# A Workshop on Binding a Helical Patch of an Endonuclease-Domain Protein

A histidine sits at the center of this binding site, and four side chains of the starting binder pack against it. The target is an endonuclease domain-containing protein from Tsukamurella ocularis. The binder is a minibinder of 70 residues with three helices. Nobody has made or tested any binder described here: the structures and the effects on binding are all computed predictions.

Target sequence: MRAVLAEADGGAESPPETHVRLLLHRAGLTTFATQIVIDGGRYRLDLGAQACKVAVEYDGRDHADPAQQSLDATRRNTLRHEYGWEVIVVTAKILAEGSDELLRQVRSALDGRAAAAA

Starting binder sequence: MTEEERKELFEKLKKAVKRMFEELNEGGVVISEKQIEYKAELVIEAYEFGEISSEMAYARYLVKLYLEAQ

This is the structural model for those sequences.
Amino acid sequence: MRAVLAEADGGAESPPETHVRLLLHRAGLTTFATQIVIDGGRYRLDLGAQACKVAVEYDGRDHADPAQQSLDATRRNTLRHEYGWEVIVVTAKILAEGSDELLRQVRSALDGRAAAAA
Amino acid sequence: MTEEERKELFEKLKKAVKRMFEELNEGGVVISEKQIEYKAELVIEAYEFGEISSEMAYARYLVKLYLEAQ
């Protein structure tokens, strides 16, 4: 499914990534770019605002392997603590129900980091 | 599209979302009218921005996501 979705969109995001982008766009948050590469390609972010170092990632695992969950957590912690990114994780439940919690978290991160960067 | 056309599409999409939900719902999950409306509106917005090529395919994605999240 993942590879087929990526190819079917001809360079467009998968349906969950499109969904996250639409929620951000609906809220006027249009500065997020896709497929951000960090440290020469060692890490890749699905969606991020480079200037503020704020990333949004969809985590749709329903029965994920515990080892993979641990690797993802370690990767995100590395991005946070060693590369200075704020990584906001969107669950299937938040995305499915359209909760404004995502937008509150994103706005809070952008506001805090814009103040620090100035 | 005109406001009238958008309203007509919205009602059509609400019906489609509800039908798709009923077709895919094996576990007795309940969906509120507000959730049906949210999904229909999101499909319209996605279509208007050129992010999707098929309203029905995207509506099905939204319904499946909702069911999986319950």
């Amino acid at each position: 499914m993942r590879a087929v979705l990526a190819e079917a969109d001809g360079g467009a995001e998968s349906p969950p990534e499109t969904h996250v982008r639409l929620l951000l766009h609906r809220a006027g948050l249009t500065t997020f770019a896709t497929q951000i590469v960090i440290d020469g390609g060692r890490y890749r972010l699905d969606l991020g605002a480079q200037a503020c170092k704020v990333a949004v990632e969809y985590d749709g695992r329903d029965h994920a392997d515990p080892a993979q969950q641990s690797l993802d957590a370690t990767r995100r912690n590395t991005l946070r603590h060693e590369y200075g990114w704020e990584v906001i994780v969107v669950t299937a439940k938040i995305l499915a129900e359209g909760s404004d919690e995502l937008l509150r978290q994103v706005r809070s991160a952008l506001d805090g980091r814009a103040a620090a960067a100035a | 599209m005109t406001e009238e056309e958008r309203k007509e599409l919205f009602e059509k999409l609400k019906k489609a979302v509800k039908r798709m939900f009923e077709e895919l719902n094996e576990g007795g999950v309940v969906i509120s009218e507000k959730q049906i409306e949210y999904k229909a509106e999101l499909v319209i917005e996605a279509y208007e921005f050129g992010e999707i090529s098929s309203e029905m395919a995207y509506a099905r994605y939204l319904v499946k996501l909702y069911l999986e999240a319950q």

That histidine is the target's H19. Around it lie the target's P15, P16, T18 and L22, with the positively charged R21 and R26 nearby and A92, K93, L95 and A96 on another helix.

In the starting model, binder helix 2 supplies Y38 (against G98), L42 (H19 and L22), E45 (packing and a salt bridge with R26) and F49 (L22 and H25). The loop supplies E51, which packs on T18 and forms a salt bridge with R21, though it also lies near the like-charged E13. Helix 3 supplies Y58 (P15, T18 and a hydrogen bond to the backbone of H19), Y61 (P15, P16 and H19, with a hydrogen bond to H19), L62 (H19), L65 (A92, L95 and A96) and A69 (K93).

Each mutant below is compared with the baseline, meaning the best design so far.

## 1. E45R + Y58A + L62F

Problem: The baseline is the starting design. On helix 2, E45R swaps a negative side chain for a positive one. On helix 3, Y58A trims an aromatic ring to a methyl group, and L62F enlarges a leucine. How does the mutant rank?

Solution: It ranks far worse, and the baseline stays. E45 had paired with the target's R26, Y58 had packed on P15 and T18, and L62 had packed on H19. The model finds no trustworthy placement for the mutant, so its new contacts can't be read. One likely contributor is charge, since R45 would face R26 with the same sign.

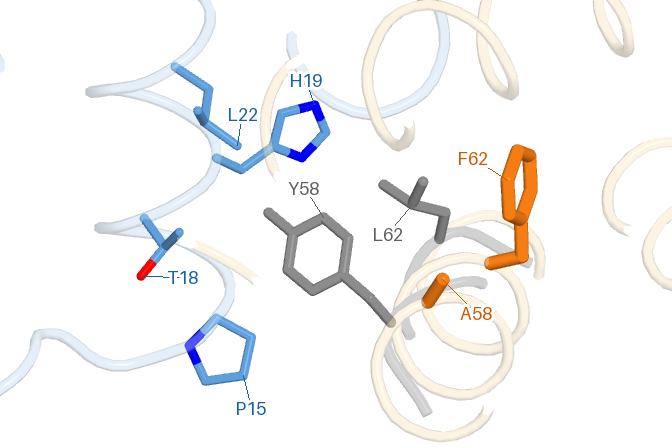
Close-up of Y58A and L62F laid onto the earlier design's pose, with the old side chains gray, the new ones orange and the target's P15, T18, H19 and L22 blue. Dashes in these pictures mark polar contacts in a single prediction; the text follows the consensus of the predictions, so the two can differ.

## 2. L24E + Y38K + E51F

Problem: L24E puts a charge on helix 1, Y38K replaces an aromatic residue on helix 2 with a lysine, and E51F turns a charged loop residue into an aromatic one. Is predicted binding improved?

Solution: No, the mutant ranks worse and the baseline is kept. Position 24 has no lasting target contact before or after. Y38 loses its packing on G98. At 51, the salt bridge with R21 gives way to packing on R21, L22 and H25. The binder also shifts, and L42 leaves H19. These contacts don't show which substitution is responsible.

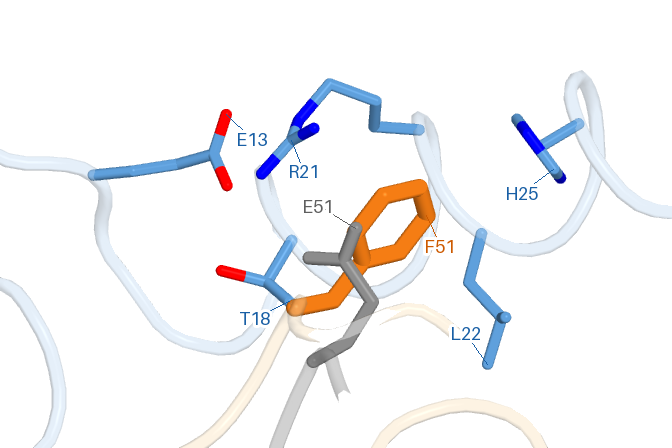
Close-up of E51F with the target's E13, T18, R21, L22 and H25.

## 3. Y38E + E51L

Problem: Helix 2 now receives a glutamate through Y38E, while E51L places a leucine in the loop. What happens to the ranking?

Solution: The mutant ranks worse, so the baseline is unchanged. E38 finds no steady partner where Y38 had packed on G98. L51 packs on R21 and L22 but gives up the salt bridge with R21 and the contact with T18. The pose moves, costing L42 its contact with H19 and Y58 its contact with P15. A plausible reason is that glutamate lacks the aromatic surface of Y38, though the pair leaves this unproven.

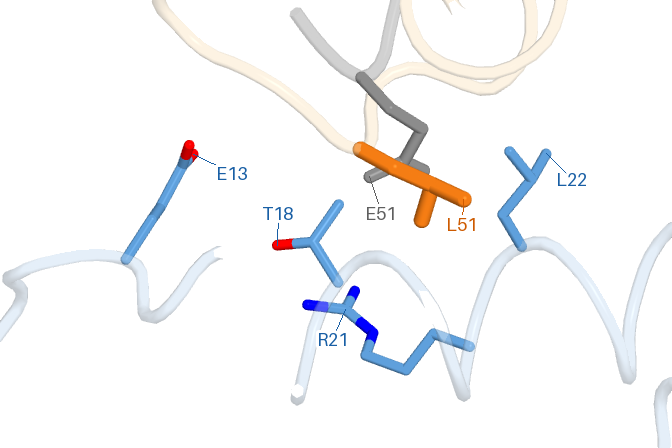
Close-up of E51L with the target's E13, T18, R21 and L22.

## 4. Y38G + E41R

Problem: Both substitutions are on helix 2. Y38G removes a whole side chain, and E41R reverses a charge. Does the baseline give way?

Solution: It holds, as this mutant ranks worse. G38 has no lasting target contact, whereas Y38 had packed on G98. E41 had only a marginal contact with R26, and R41 has none. The pose shifts as well. Perhaps the reversed charge is unwelcome near the positive R26, but the two effects can't be separated.

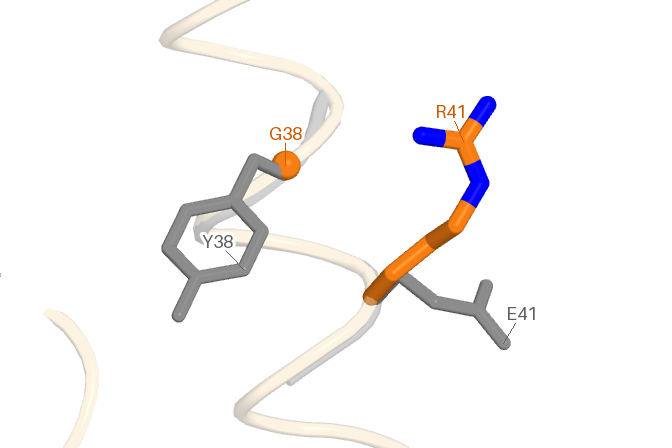
Close-up of Y38G and E41R, the old binder laid onto the new pose, with no target residue close enough to be drawn.

## 5. F49I + Y58F

Problem: F49I replaces an aromatic residue at the end of helix 2 with a smaller aliphatic one. Y58F, on helix 3, removes only a hydroxyl group. Where does the pair rank?

Solution: It ranks better, and both substitutions are carried into a new baseline. I49 keeps its packing on H25 but loses L22. F58 gives up P15 and the hydrogen bond to the backbone of H19, and now packs on T18, H19 and L22. L42 loses H19. Phenylalanine's less polar ring probably suits the greasy L22, although F49I may share the credit.

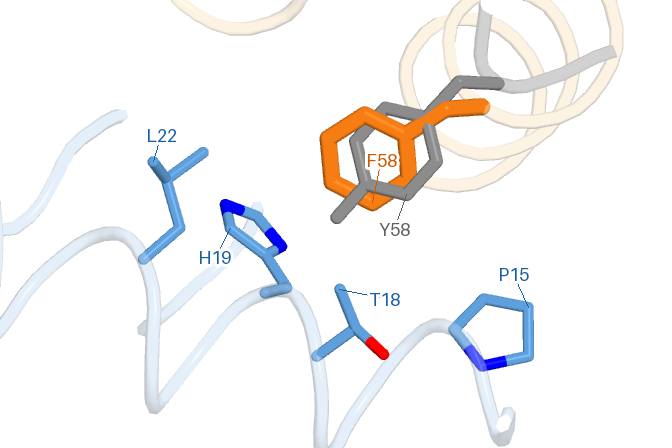
Close-up of Y58F with the target's P15, T18, H19 and L22.

## 6. E45D + Y66F

Problem: E45D keeps the negative charge on helix 2 but shortens the side chain. Y66F strips a hydroxyl from helix 3. Are such mild changes tolerated?

Solution: The prediction says no, and the mutant ranks far worse. The baseline stays. D45 retains the salt bridge with R26 but no longer packs on it, while F66 loses the contact Y66 made with E97. The pose shifts too. The shorter aspartate may simply offer R26 too little surface, but Y66F could also matter.

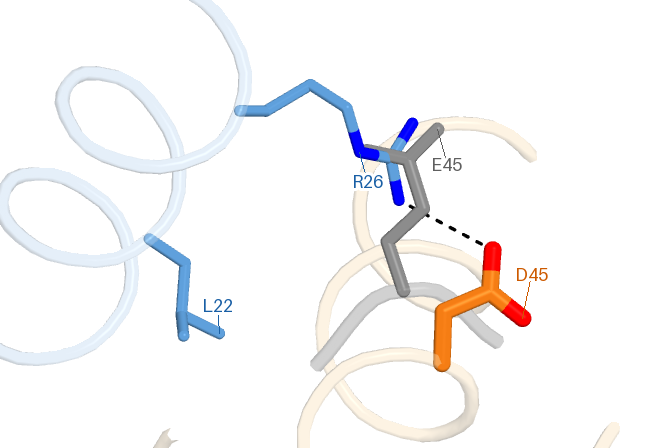
Close-up of E45D with the target's L22 and R26.

## 7. E45L + S53T + F58Y

Problem: E45L removes a charge from helix 2, S53T adds a methyl group in the loop, and F58Y restores a hydroxyl on helix 3. Does this combination help?

Solution: Predicted binding is reduced: the mutant ranks worse, and the baseline remains. Yet many contacts appear. L45 packs on L22 and R26, without the salt bridge. T53 gains a backbone-to-backbone hydrogen bond with G11. Y58 gains one with G10, packs on A12, P15, T18 and L22, and its side chain hydrogen-bonds to the backbones of P15 and H19. Y38, I49 and I52 also gain contacts, while L42 loses R26. The missing negative charge opposite R26 is a possible cause, but contact gains alone clearly don't predict the ranking.

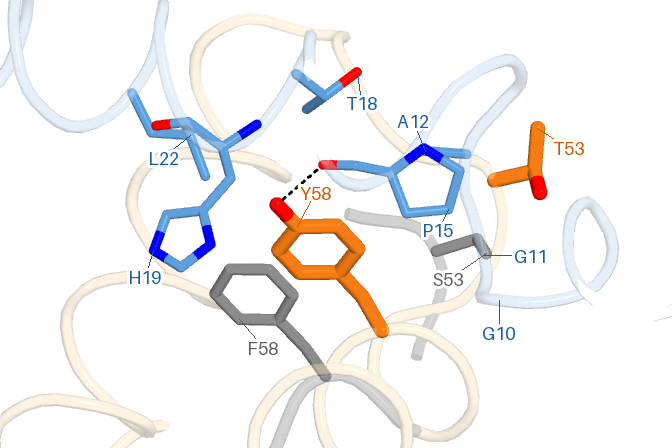
Close-up of F58Y and S53T with the target's G10, G11, A12, P15, T18, H19 and L22.

## 8. E51V + L62Y + L65W

Problem: The loop's E51 becomes a small apolar valine. On helix 3, L62Y and L65W replace two leucines with larger aromatic residues. Can the site take them?

Solution: The mutant ranks far worse, leaving the baseline in place. Beforehand, E51 bridged to R21, L62 packed on H19, and L65 packed on A92, L95 and A96. Afterward the model offers no reliable pose, so the individual effects are hidden. Tryptophan's bulk may be too much beside A92 and A96.

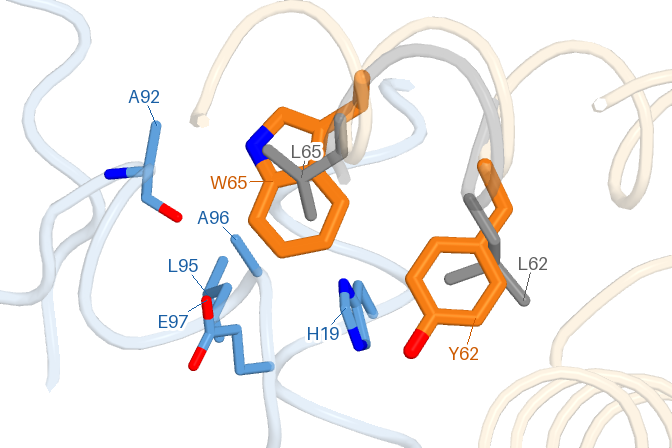
Close-up of L65W and L62Y laid onto the earlier design's pose, with the target's H19, A92, L95, A96 and E97.

## 9. L13I + Y38K + F58Y

Problem: L13I is a subtle swap on helix 1, Y38K brings a positive charge to helix 2, and F58Y returns the hydroxyl on helix 3. How does the trio fare?

Solution: Far worse than the baseline, which is retained. L13 had no lasting target contact, Y38 packed on G98, and F58 packed on T18, H19 and L22. No dependable arrangement emerges for the mutant. The added polarity at 58 may suit L22 less well, but nothing here isolates it.

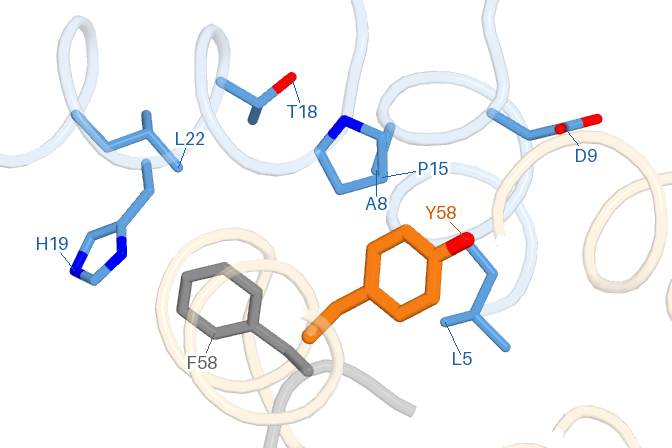
Close-up of F58Y with the target's L5, A8, D9, P15, T18, H19 and L22.

## 10. E51L + K64R + A69H

Problem: E51L exchanges a charged loop residue for an apolar one. On helix 3, K64R keeps its positive charge, and A69H enlarges a small side chain near the binder's end. What is the verdict?

Solution: The mutant ranks better, and all three substitutions enter the new baseline. L51 loses the salt bridge with R21 but packs on L5, T18, R21 and L22. H69 packs on A92, K93 and A96, where A69 made only marginal contact. Position 64 touches nothing steadily either way, and Y38 loses G98. Leucine's apolar surface is probably a good match for L5 and L22, though H69 may contribute as much.

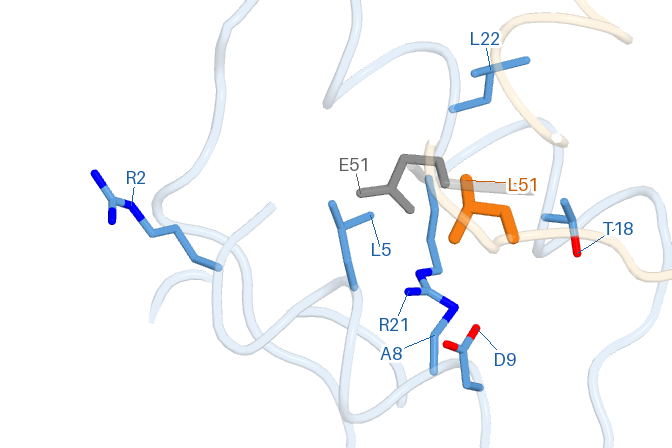
Close-up of E51L with the target's R2, L5, A8, D9, T18, R21 and L22.

## 11. L51F + F58Q

Problem: L51F puts an aromatic ring in the loop, and F58Q takes one away from helix 3, leaving a polar side chain. Is the exchange worthwhile?

Solution: The mutant ranks worse, and the baseline stands. F51 keeps R21 and L22 and adds H25, but loses L5 and T18. Q58 still packs on P15 and T18 and its side chain hydrogen-bonds to the backbone of P15, yet it loses H19 and L22. I52 gains T18. Glutamine's polarity is likely a poor match for L22, with L51F a possible partner in the decline.

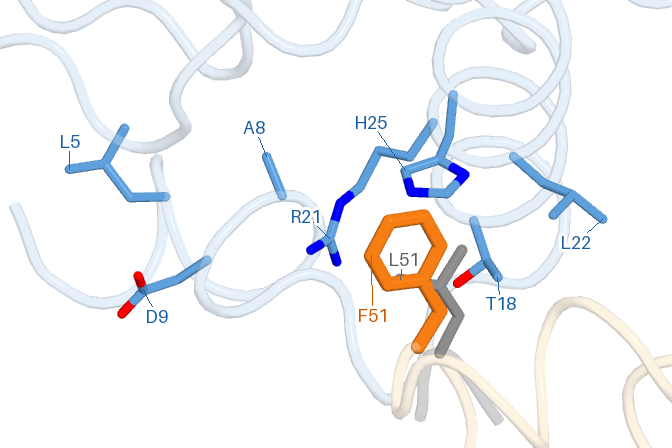
Close-up of L51F with the target's L5, A8, D9, T18, R21, L22 and H25.

## 12. I49R + F58Y

Problem: I49R places a long, positive side chain at the end of helix 2, while F58Y adds a hydroxyl on helix 3. Do the extra polar groups pay off?

Solution: Predicted binding is reduced, the mutant ranks worse, and the baseline is kept. R49 still packs on H25 and adds a hydrogen bond to it. Y58 hydrogen-bonds to the backbone of H19 but no longer packs on H19 or L22, and L51 loses R21. The new polar contacts apparently don't repay the lost packing.

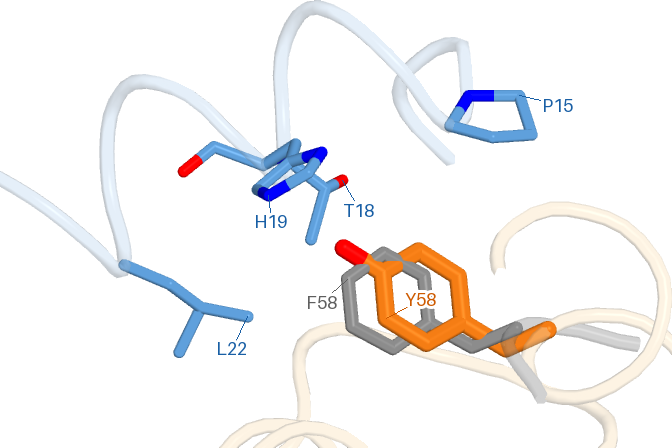
Close-up of F58Y with the target's P15, T18, H19 and L22.

## 13. L42P + E45R + L62F

Problem: Helix 2 takes a proline through L42P and a reversed charge through E45R. Helix 3 takes a larger side chain through L62F. Where does this leave the design?

Solution: It ranks far worse, so the baseline carries on. L42 had packed on L22 and R26, E45 had packed on and bridged to R26, and L62 had packed on H19. The mutant's pose is too uncertain to interpret. Like charges at R45 and R26 could again be part of the trouble.

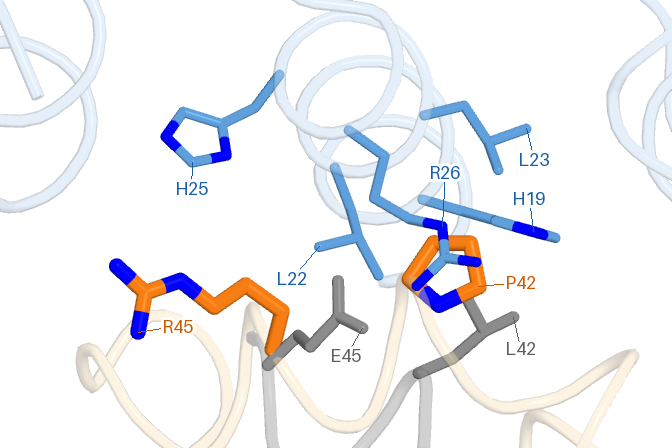
Close-up of L42P and E45R laid onto the earlier design's pose, with the target's H19, L22, L23, H25 and R26.

## 14. F58Y + L65F

Problem: Two positions on helix 3 change: F58Y adds a hydroxyl, and L65F trades a leucine for an aromatic ring. Does either find a better fit?

Solution: Not in this pairing, which ranks far worse. The baseline is unchanged. Y58 hydrogen-bonds to the backbone of H19 but packs only on T18, losing P15, H19 and L22. F65 keeps A92, L95 and A96. The pose shifts, and H69 loses K93. Lost apolar packing at 58 may contribute, but the contacts don't fully explain so large a drop.

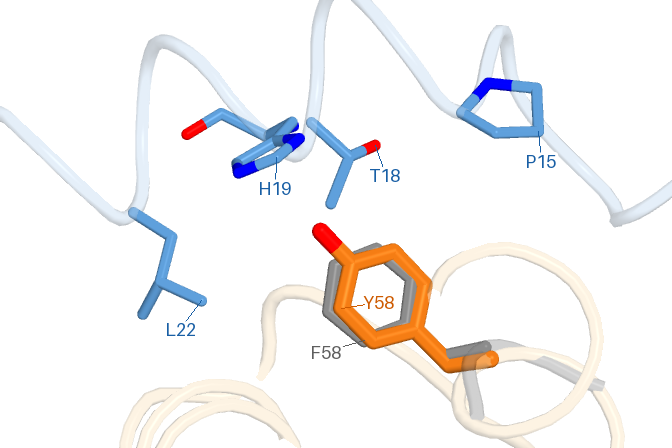
Close-up of F58Y, the old binder laid onto the new pose, with the target's P15, T18, H19 and L22.

## 15. G50A + L51P

Problem: Neighboring loop residues change together. G50A adds a methyl group, and L51P replaces leucine with proline. Can the loop still do its job?

Solution: The mutant ranks far worse, and the baseline survives. G50 has no lasting contact before or after substitution. L51 had packed on L5, T18, R21 and L22, while P51 holds none of them, and the binder takes up a different pose. The smaller proline may offer too little apolar surface, though G50A is not ruled out.

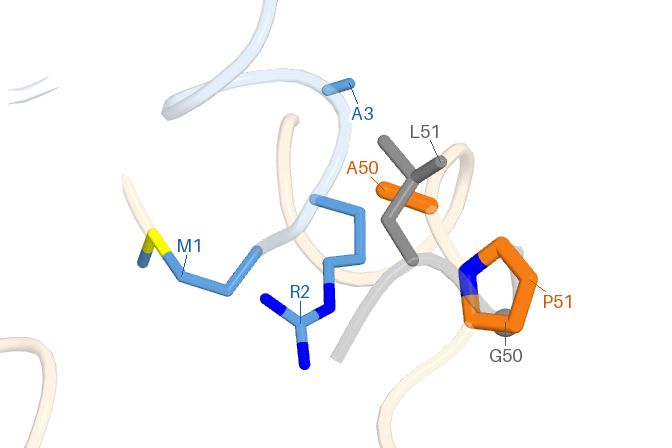
Close-up of L51P and G50A, the old binder laid onto the new pose, with the target's M1, R2 and A3.

## 16. A46W + Y61L + H69W

Problem: A46W puts a very large side chain on helix 2. On helix 3, Y61L removes an aromatic ring and its hydroxyl, and H69W enlarges a residue near the end. Is there room?

Solution: The mutant ranks far worse, and the baseline stays put. A46 had packed on L22. Y61 had packed on P15, P16 and H19 and hydrogen-bonded to H19, and H69 had packed on A92, K93 and A96. The model gives no convincing pose in return. Crowding by the bulky tryptophans is a reasonable guess, but the loss of Y61 is just as open.

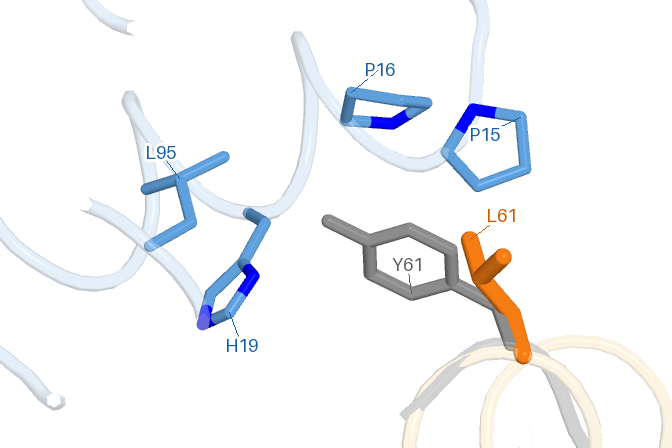
Close-up of Y61L laid onto the earlier design's pose, with the target's P15, P16, H19 and L95.

## 17. E45L + Y61F + L65R

Problem: E45L removes the charge on helix 2. On helix 3, Y61F drops a hydroxyl, and L65R introduces a positive charge. How does the design respond?

Solution: It ranks far worse, and the baseline is not replaced. E45 had bridged to R26, Y61 had packed on P15, P16 and H19 with a hydrogen bond to H19, and L65 had packed on A92, L95 and A96. None of the replacements can be placed with confidence. A charged arginine probably suits that apolar trio badly, but the other two substitutions may matter too.

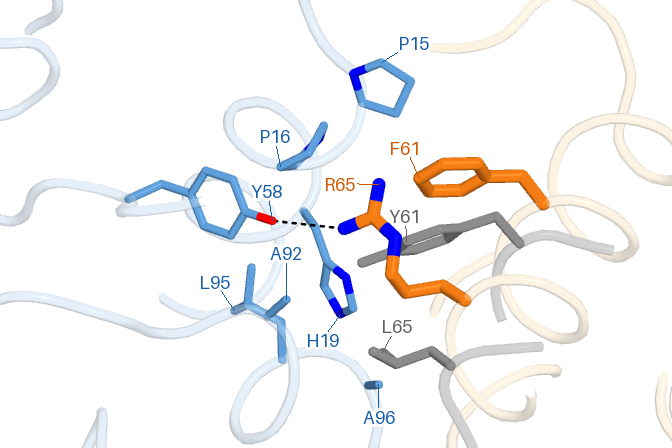
Close-up of Y61F and L65R with the target's P15, P16, H19, Y58, A92, L95 and A96.

## The overall best design

The best design is the mutant from problem 10. It differs from the start by F49I, E51L, Y58F, K64R and A69H, and it ranks far better in the predictions.

Final binder sequence: MTEEERKELFEKLKKAVKRMFEELNEGGVVISEKQIEYKAELVIEAYEIGLISSEMAFARYLVRLYLEHQ

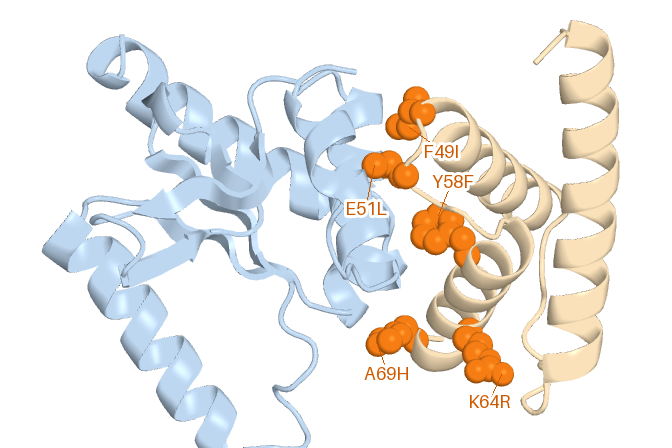
The whole final complex, with the target pale blue, the binder pale orange and the side chains that differ from the start shown as orange spheres.

## What this target wants from a binder

The predictions favor an apolar, aromatic center around the target's H19 and L22. At binder position 58, phenylalanine is the best choice found; every later mutant that returns to tyrosine or tries glutamine ranks lower, always with other substitutions alongside. Y61 is worth keeping for its packing and hydrogen bond at H19, and L42 and L62 for their packing. Isoleucine at 49 serves well against H25.

In the loop, leucine at 51 is favored once F58 and I49 are present, where it reaches L5 and L22. It ranked worse in the original design alongside Y38E, so context matters.

Opposite the target's R26, position 45 appears to want a negative side chain as long as glutamate. Mutants with arginine, leucine or aspartate there all rank lower. Against A92, L95 and A96, leucine at 65 is the safest choice, since mutants with tryptophan, phenylalanine or arginine all fall far behind. Histidine at 69 adds useful contacts beside it.

The predictions advise against positive charge facing R26, bulky replacements at 65, and proline at 42 or 51. Position 38 remains unsettled: its replacements all rank lower, yet the best design has no steady contact there. Because substitutions were always combined, these are leanings to test one at a time, not settled rules.